# Antibody substitutions against a helix-turn-helix protein

The target is a helix-turn-helix domain-containing protein from Streptosporangiales.

Target sequence: MKAGLSLAEIQRLPAVVDLVTAGQALGLGRTKTYALARTGDFPCRLIRVGKSYLVPTAELLSLLGLPPAGAPREPCDRPDTSAGPAAKE

Starting antibody Fv, numbered sequentially along each chain: VH: QVQLVQSGPEVKKPGASVKVSCKASGYTFTDFYISWVRQAPGQGLEWLGWIDTDSGETNYAQKFQGRVTMTTDTSTSTASMELRSLRSDDTAVYYCARFLLLPVRGLPRPIATWINPWGQGTLVTVSS VL: DIQMTQSPVSLSASVGDRVTITCRASQSIGNLLNWYQQKPGRAPKLLIYYATNLATGGPSRFSGRGSETEFSLTISSLQPEDFATYYCQQLYNSPFTFGQGTKLEIK

Folding the sequences together gives this model.
Amino acid sequence: MKAGLSLAEIQRLPAVVDLVTAGQALGLGRTKTYALARTGDFPCRLIRVGKSYLVPTAELLSLLGLPPAGAPREPCDRPDTSAGPAAKE
Amino acid sequence: QVQLVQSGPEVKKPGASVKVSCKASGYTFTDFYISWVRQAPGQGLEWLGWIDTDSGETNYAQKFQGRVTMTTDTSTSTASMELRSLRSDDTAVYYCARFLLLPVRGLPRPIATWINPWGQGTLVTVSS
Amino acid sequence: DIQMTQSPVSLSASVGDRVTITCRASQSIGNLLNWYQQKPGRAPKLLIYYATNLATGGPSRFSGRGSETEFSLTISSLQPEDFATYYCQQLYNSPFTFGQGTKLEIK
């Protein structure tokens, strides 16, 4: 229930993230995140790589109702290089 | 394994109250909400409300506001639902079900995830 | 409240048939829709979550599609154990309402 990643931070995540980062995106603490993963109750698909779990960021965005990372820009809109929106925050 | 086990069937007269209990095991009780759902004989599923097992905060469907009270006992990992002023149309199987509610920062409302497992159901019969 | 409307209300089909059940929401709910299977005398069982994801251990013949207001559940080749009642439920906003159900019977 406590503070986690903001929506802006979630939309800037890399294509895959580790389990703890995925938990933060969903408003979960570290302990709750591991407990959910252990019982098979984590709300997103987990990909096992070696000893670690990875979560596709696309799955996090889908669960949250957010557009996919790198969604197409508005057709008529070009980024203003002097005010780059990604530089905010 | 994750389980929700409910109390046994009840027979009540109109005007009485009933309390159905739901004991959780196999997971950390305060990590999930408990929702209550009922199903009248031959009918569909009707949502009654949820309780945050950590804070005790509740959310009741408007239809049941004023007649339903949901509580938890974290020392026994047990959720309970009390329905008062029973009527014959309250005859139903009452289910508890676990769900995860994600309070994501910046969203206008929490995101409910899947709802599982469900308890086995408790038949409450209200007859005169 | 968000109203969920299922169709058909009941359906007769033979083993091996392809069956599709639909669910319509009274407003956009994104992908926040679950499907449940319920056999007589049993609690509902989660089958599909978030419109398209098969619950762990669910048979691969079940699939879900849709978003926003229109959703469907498809069984690609009906088996004897699939005769049950199916419910959709929206998880977008409380109260988390259910569709009225679709009863699937053997022809």

All structures and outcomes here come from computation rather than measurement.

## Mutant 1

With heavy-chain Asp31Gly and light-chain Leu32Phe applied, predicted binding is maintained. Asp31, in CDR-H1, lies against target Lys32 with a backbone hydrogen bond, whereas glycine only grazes it in a shifted pose. Light-chain residue 32 merely brushes target Leu63 either way. The starting design remains the parent sequence, the best so far.

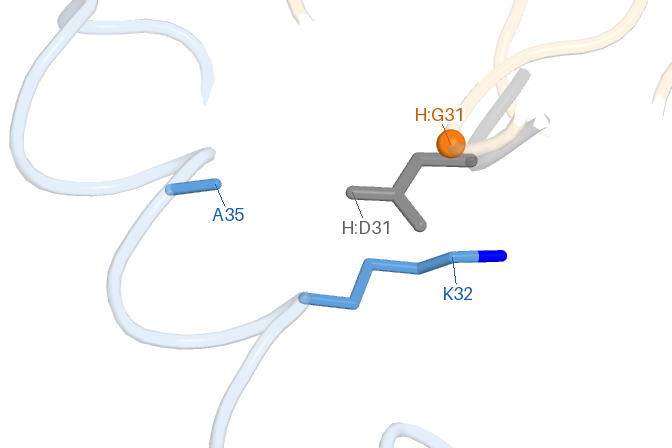
Heavy-chain Asp31Gly near target Lys32 and Ala35, with the old side chain gray, the new one orange and target residues blue. These views use one predicted model apiece and draw its polar contacts as dashes; the discussion ignores those that don't recur across predictions.

## Mutant 2

Applied to the parent sequence, heavy-chain Phe32Leu and Leu107Gln are predicted to be binding-neutral. Leu32 keeps phenylalanine's contact with target Leu36 but loses Asp41. In CDR-H3, Gln107 trades packing against target Leu7 for a hydrogen bond to the Leu64 backbone. Gains and losses may cancel as the antibody repositions, and neither substitution is kept.

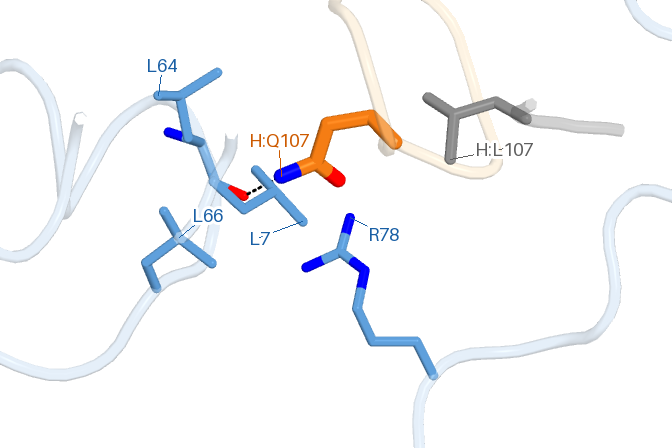
Heavy-chain Leu107Gln near target Leu7, Leu64, Leu66 and Arg78, with the old binder superposed on the new pose.

## Mutant 3

The mutant with heavy-chain Pro103Ile and Ile111Gly is expected to bind less strongly than the parent sequence. Pro103 rests on target Met1 and Ile111 skims Leu63 and Leu64, but the mutant cannot be placed reliably. Removing a proline and adding a glycine could both loosen CDR-H3.

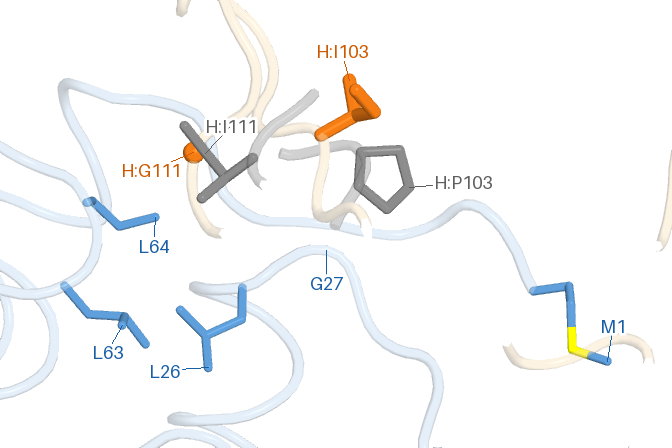
Heavy-chain Pro103Ile and Ile111Gly with target Met1, Leu26, Gly27, Leu63 and Leu64.

## Mutant 4

Heavy-chain Leu100Asn and Leu102Thr give a much looser predicted binder than the parent sequence. In CDR-H3, Leu100 covers target Leu36 and Pro43, while Leu102 meets Leu26 and Leu28. No dependable pose emerges for the mutant. Smaller, polar side chains presumably suit this nonpolar surface poorly, though their individual costs cannot be separated.

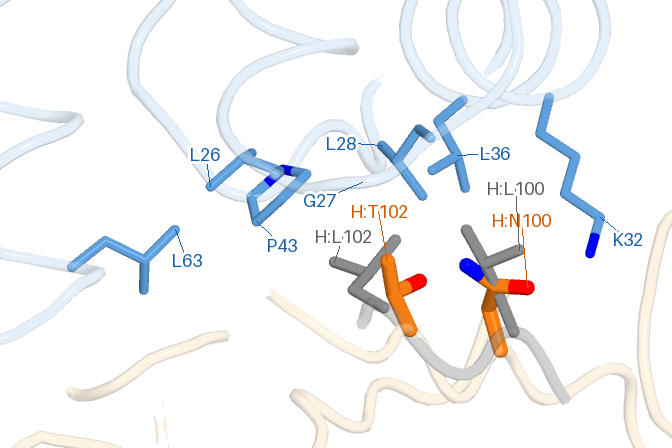
Heavy-chain Leu100Asn and Leu102Thr amid target Leu26, Leu28, Leu36 and Pro43.

## Mutant 5

Relative to the parent sequence, the mutant with heavy-chain Leu102Glu and light-chain Tyr50Asp is predicted to bind far worse. Leu102 normally contacts target Leu26 and Leu28, and Tyr50, in CDR-L2, leans on Leu63. The mutant's placement is uncertain, but carboxylates are costly to bury against leucines, which plausibly explains the drop.

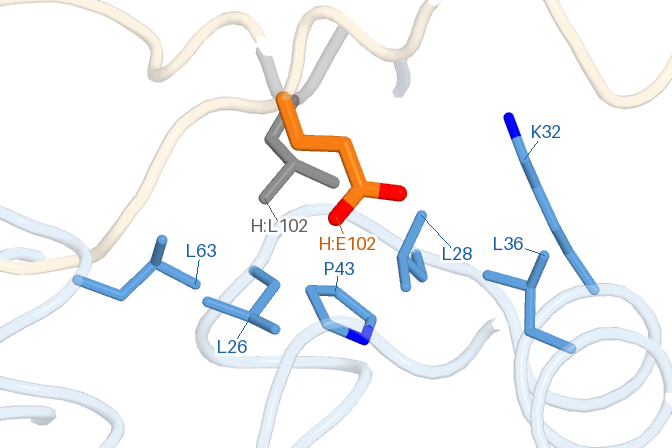
Heavy-chain Leu102Glu, superposed on the earlier design's pose, near target Leu26 and Leu28.

## Mutant 6

With heavy-chain Ile111Leu and Ile115Phe applied, predicted binding is enhanced. Where Ile111 only skims target Leu63 and Leu64, Leu111 settles against Leu63, perhaps because its branch point lies farther from the backbone. Residue 115 makes no lasting target contact in either form, but could influence CDR-H3 indirectly. The pose adjusts, and heavy-chain Leu100 leaves target Pro43. Both substitutions enter the parent sequence.

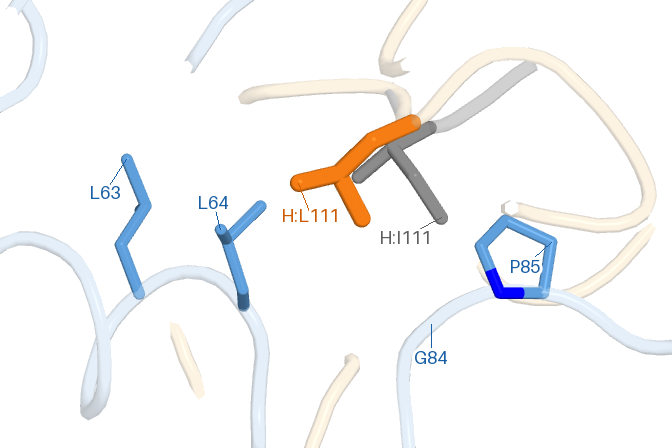
Heavy-chain Ile111Leu near target Leu63, Leu64, Gly84 and Pro85, with the old binder superposed on the new pose.

## Mutant 7

Applied to the parent sequence, heavy-chain Pro110Trp and light-chain Leu32Phe disfavor predicted binding. Pro110 just reaches target Pro85, and neither new aromatic ring finds a consistent partner. The contacts explain little, although losing proline's constraint on CDR-H3 may underlie the altered pose.

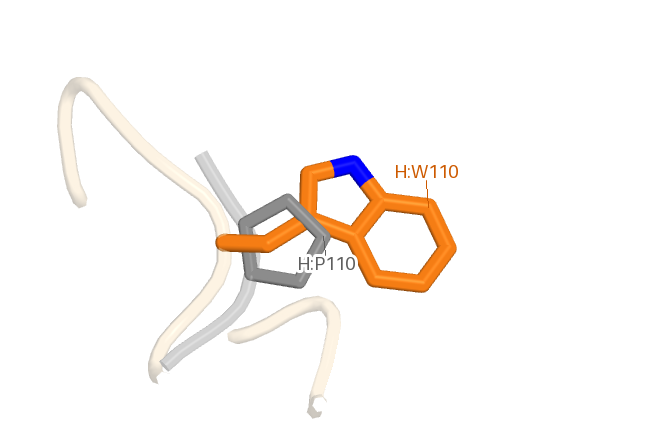
Heavy-chain Pro110Trp, with no target residue close enough to be drawn.

## Mutant 8

The mutant with heavy-chain Leu111Ser and light-chain Tyr92Gln is expected to bind far less strongly than the parent sequence, and has no trustworthy pose. Serine is too small and polar to replace Leu111 against target Leu63, a likely cause that agrees with the glycine mutant. Tyr92, in CDR-L3, has no persistent target contact, but its replacement may also contribute.

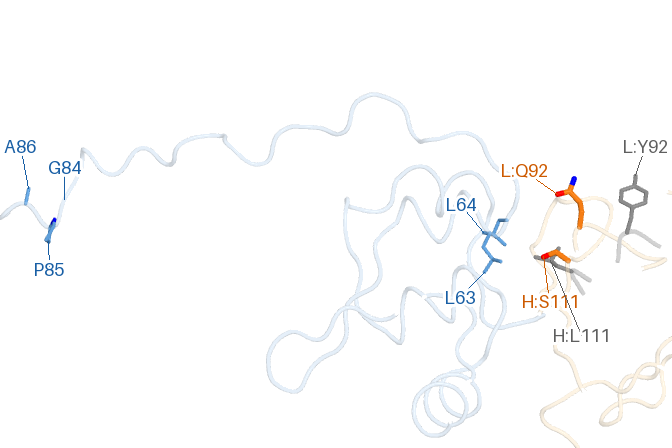
Heavy-chain Leu111Ser and light-chain Tyr92Gln with target Leu63, Leu64, Gly84, Pro85 and Ala86.

## Mutant 9

Heavy-chain Arg98Asp and light-chain Leu32Ile yield a looser predicted binder than the parent sequence. Arg98, at the base of CDR-H3, forms a salt bridge with target Asp41, which Asp98 cannot make. The antibody moves, and heavy-chain Leu102 loses a contact with target Pro43. Since light-chain residue 32 stays essentially clear of the target, charge reversal is the likelier explanation.

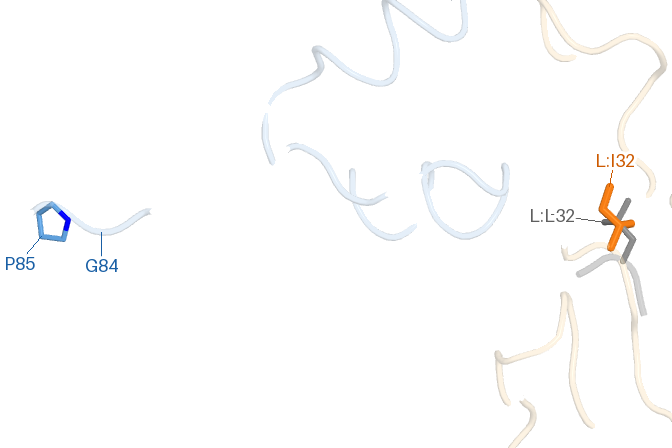
Light-chain Leu32Ile near target Gly84 and Pro85.

## Mutant 10

Relative to the parent sequence, light-chain Asn31Pro is predicted to bind better. Asn31, in CDR-L1, hardly reaches target Ser62 in this background, while the proline ring nestles against the helical Ser62 and Leu63. The pose changes too: heavy-chain Leu100, Leu107 and Thr113 gain contacts as Leu102, Pro103 and Arg105 lose some. A compact, rigid ring appears to suit this helix surface, and Pro31 joins the parent sequence.

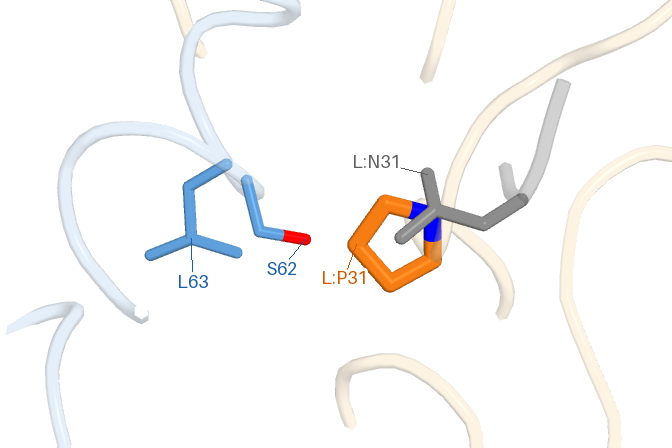
Light-chain Asn31Pro beside target Ser62 and Leu63.

## Mutant 11

With heavy-chain Leu107Ala and light-chain Tyr50Asn applied, predicted binding is enhanced. Ala107 gives up leucine's packing against target Leu7 and Leu64, only brushing Leu7. Asn50 stays against target Leu63 and replaces tyrosine's packing on Pro43 with a hydrogen bond to its backbone.

Heavy-chain Leu100 regains target Pro43, and heavy-chain Asp31 swaps its backbone hydrogen bond to target Lys32 for a salt bridge. Light-chain Asn53 loses a hydrogen bond to target Arg45. This mutant alone cannot show which substitution helps, and both enter the parent sequence.

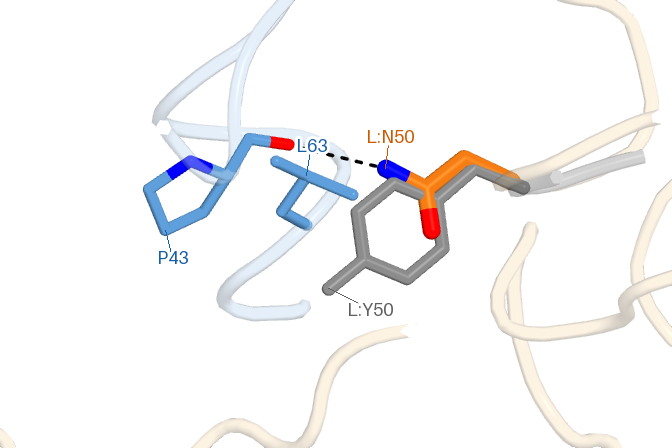
Light-chain Tyr50Asn beside target Pro43 and Leu63.

## Mutant 12

Applied to the parent sequence, light-chain Tyr92Glu disfavors predicted binding. Neither side chain holds a target contact, yet the pose moves and heavy-chain Asp31 loses its salt bridge to target Lys32. The effect looks indirect, and local contacts do not account for it.

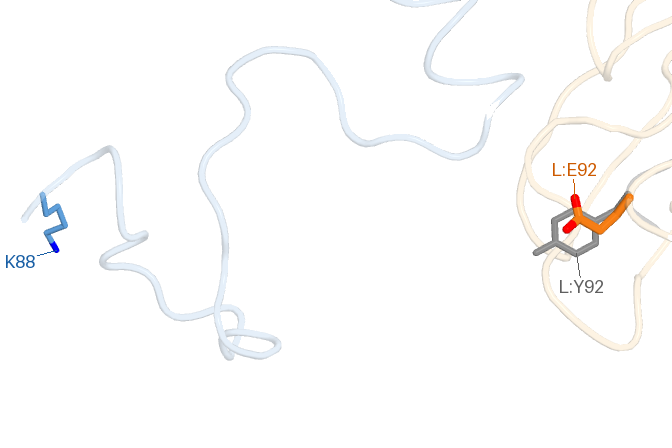
Light-chain Tyr92Glu near target Lys88.

## Mutant 13

The mutant with heavy-chain Val104Tyr and Gly106Arg is expected to bind less strongly than the parent sequence. Tyr104 keeps valine's contact with target Leu64, and Arg106 hydrogen-bonds to the target Leu5 backbone, where glycine only brushed Leu7. However, neighboring heavy-chain Arg105 lets go of target Gly4, Leu5 and Ser6. The added bulk may displace the CDR-H3 tip.

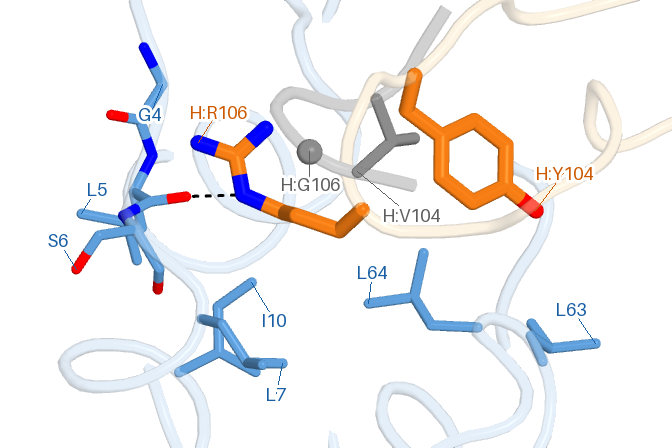
Heavy-chain Val104Tyr and Gly106Arg with target Gly4 to Leu7, Ile10, Leu63 and Leu64.

## Mutant 14

Heavy-chain Phe32Asn and Gly106Met produce a far looser predicted binder than the parent sequence. Asn32 abandons phenylalanine's contacts with target Leu36 and Asp41. Met106 reaches target Leu7 and Ile10, but in the shifted complex heavy-chain Arg105 loses target Leu5 and Ser6, and heavy-chain Leu100 loses target Pro43. As in mutant 13, a large residue at 106 comes with a disturbed Arg105, and the missing aromatic ring may compound that.

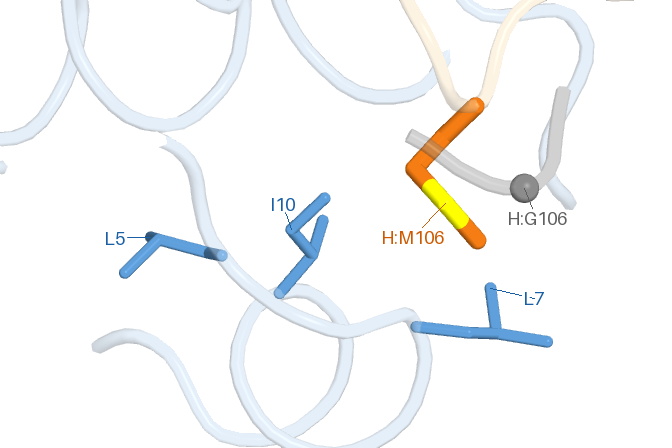
Heavy-chain Gly106Met near target Leu5, Leu7 and Ile10.

## Mutant 15

Relative to the parent sequence, the mutant with heavy-chain Phe32Tyr and light-chain Pro31Thr is predicted to bind worse. Tyr32 adds a hydrogen bond to target Asp41 but leaves Leu36. Thr31 hydrogen-bonds to target Ser62 in place of proline's packing against Ser62 and Leu63. The new polar contacts apparently fail to repay the lost nonpolar ones.

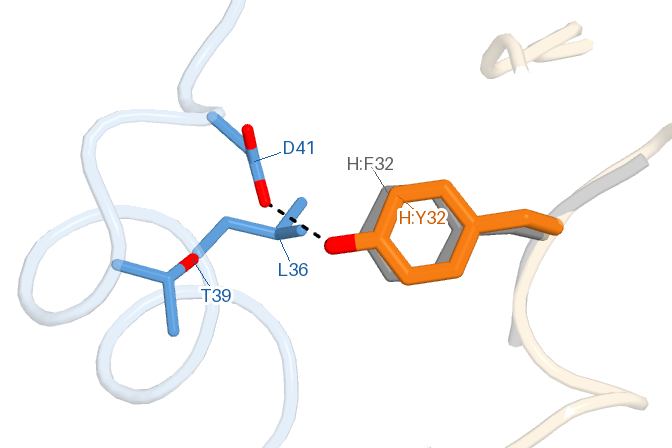
Heavy-chain Phe32Tyr near target Leu36, Thr39 and Asp41.

## Mutant 16

With heavy-chain Arg105Met and light-chain Pro31Leu applied, predicted binding is reduced. Arg105 lies along target Leu5 and Ser6 and hydrogen-bonds to the Gly4 backbone, whereas methionine, lacking a side-chain donor, only grazes Leu7. Leu31 makes just glancing contact with target Ser62 and Leu63, suggesting that hydrophobicity alone cannot replace proline's shape. Either loss could be responsible.

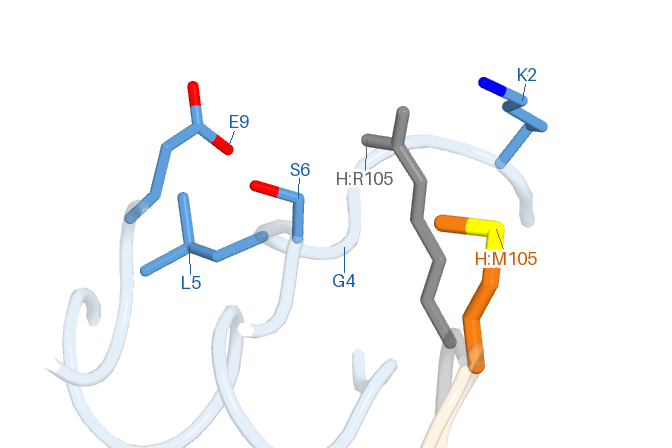
Heavy-chain Arg105Met near target Lys2, Gly4, Leu5, Ser6 and Glu9.

## Mutant 17

Applied to the parent sequence, light-chain Asn50Tyr is predicted to be binding-neutral. Tyrosine again rests on target Pro43 and Leu63, without the backbone hydrogen bond. The salt bridge from heavy-chain Asp31 to target Lys32 reverts to a backbone hydrogen bond, heavy-chain Leu100 leaves target Pro43, and light-chain Pro31 leaves target Leu63.

Because this reversion costs little, mutant 11 probably owes its gain mainly to heavy-chain Leu107Ala, for reasons the contacts leave unclear. The parent sequence keeps Asn50.

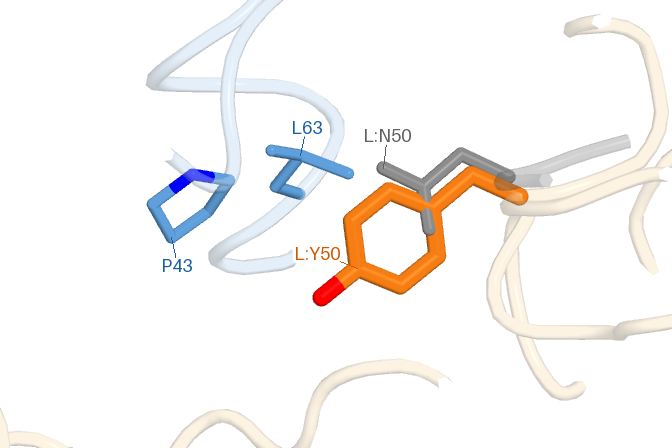
Light-chain Asn50Tyr beside target Pro43 and Leu63.

## The final design

The best design is mutant 11, carrying heavy-chain Leu107Ala, Ile111Leu and Ile115Phe with light-chain Asn31Pro and Tyr50Asn. Its predicted binding is far better than the starting design's, with moderate confidence in the modelled interface.

Final sequence: VH: QVQLVQSGPEVKKPGASVKVSCKASGYTFTDFYISWVRQAPGQGLEWLGWIDTDSGETNYAQKFQGRVTMTTDTSTSTASMELRSLRSDDTAVYYCARFLLLPVRGAPRPLATWFNPWGQGTLVTVSS VL: DIQMTQSPVSLSASVGDRVTITCRASQSIGPLLNWYQQKPGRAPKLLIYNATNLATGGPSRFSGRGSETEFSLTISSLQPEDFATYYCQQLYNSPFTFGQGTKLEIK

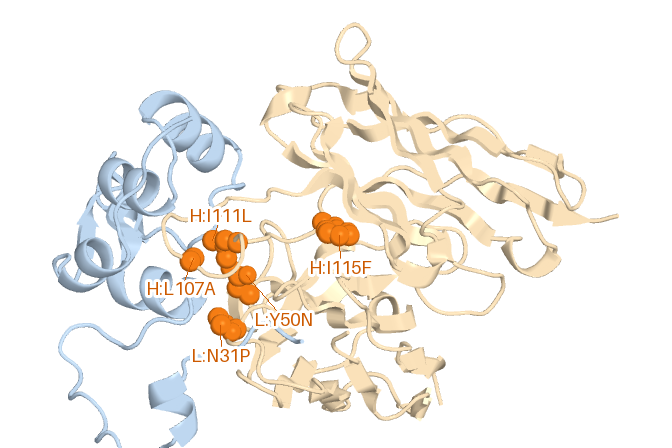
The final complex, with the target pale blue, the antibody pale orange and side chains that differ from the start as orange spheres.

## What this target wants

The predictions favor nonpolar coverage of the target's leucines and Pro43. Heavy-chain Phe32 and Leu100 cover target Leu36, heavy-chain Leu102 meets target Leu26 and Leu28, and heavy-chain Val104 meets target Leu64. Heavy-chain Leu100, Leu111, Thr113 and Trp114 surround target Pro43. Target Leu63 is best served by heavy-chain Leu111 and light-chain Pro31, with either asparagine or tyrosine at light-chain 50.

The favored designs also keep heavy-chain Arg98 paired with target Asp41, and heavy-chain Arg105 along the target's Gly4 to Ser6 loop. Nearby, they have small residues, glycine and alanine, at heavy-chain 106 and 107. The salt bridge from heavy-chain Asp31 to target Lys32 appears dispensable.

Although most evidence comes from paired substitutions, the predictions argue against polar or acidic replacements at heavy-chain 100, 102 and 111, an acid at heavy-chain 98, and bulk at heavy-chain 106. They also favor retaining heavy-chain Pro103 and Pro110 and light-chain Tyr92, despite little direct contact. An extra hydrogen bond seldom appears to compensate for disturbed packing on this surface.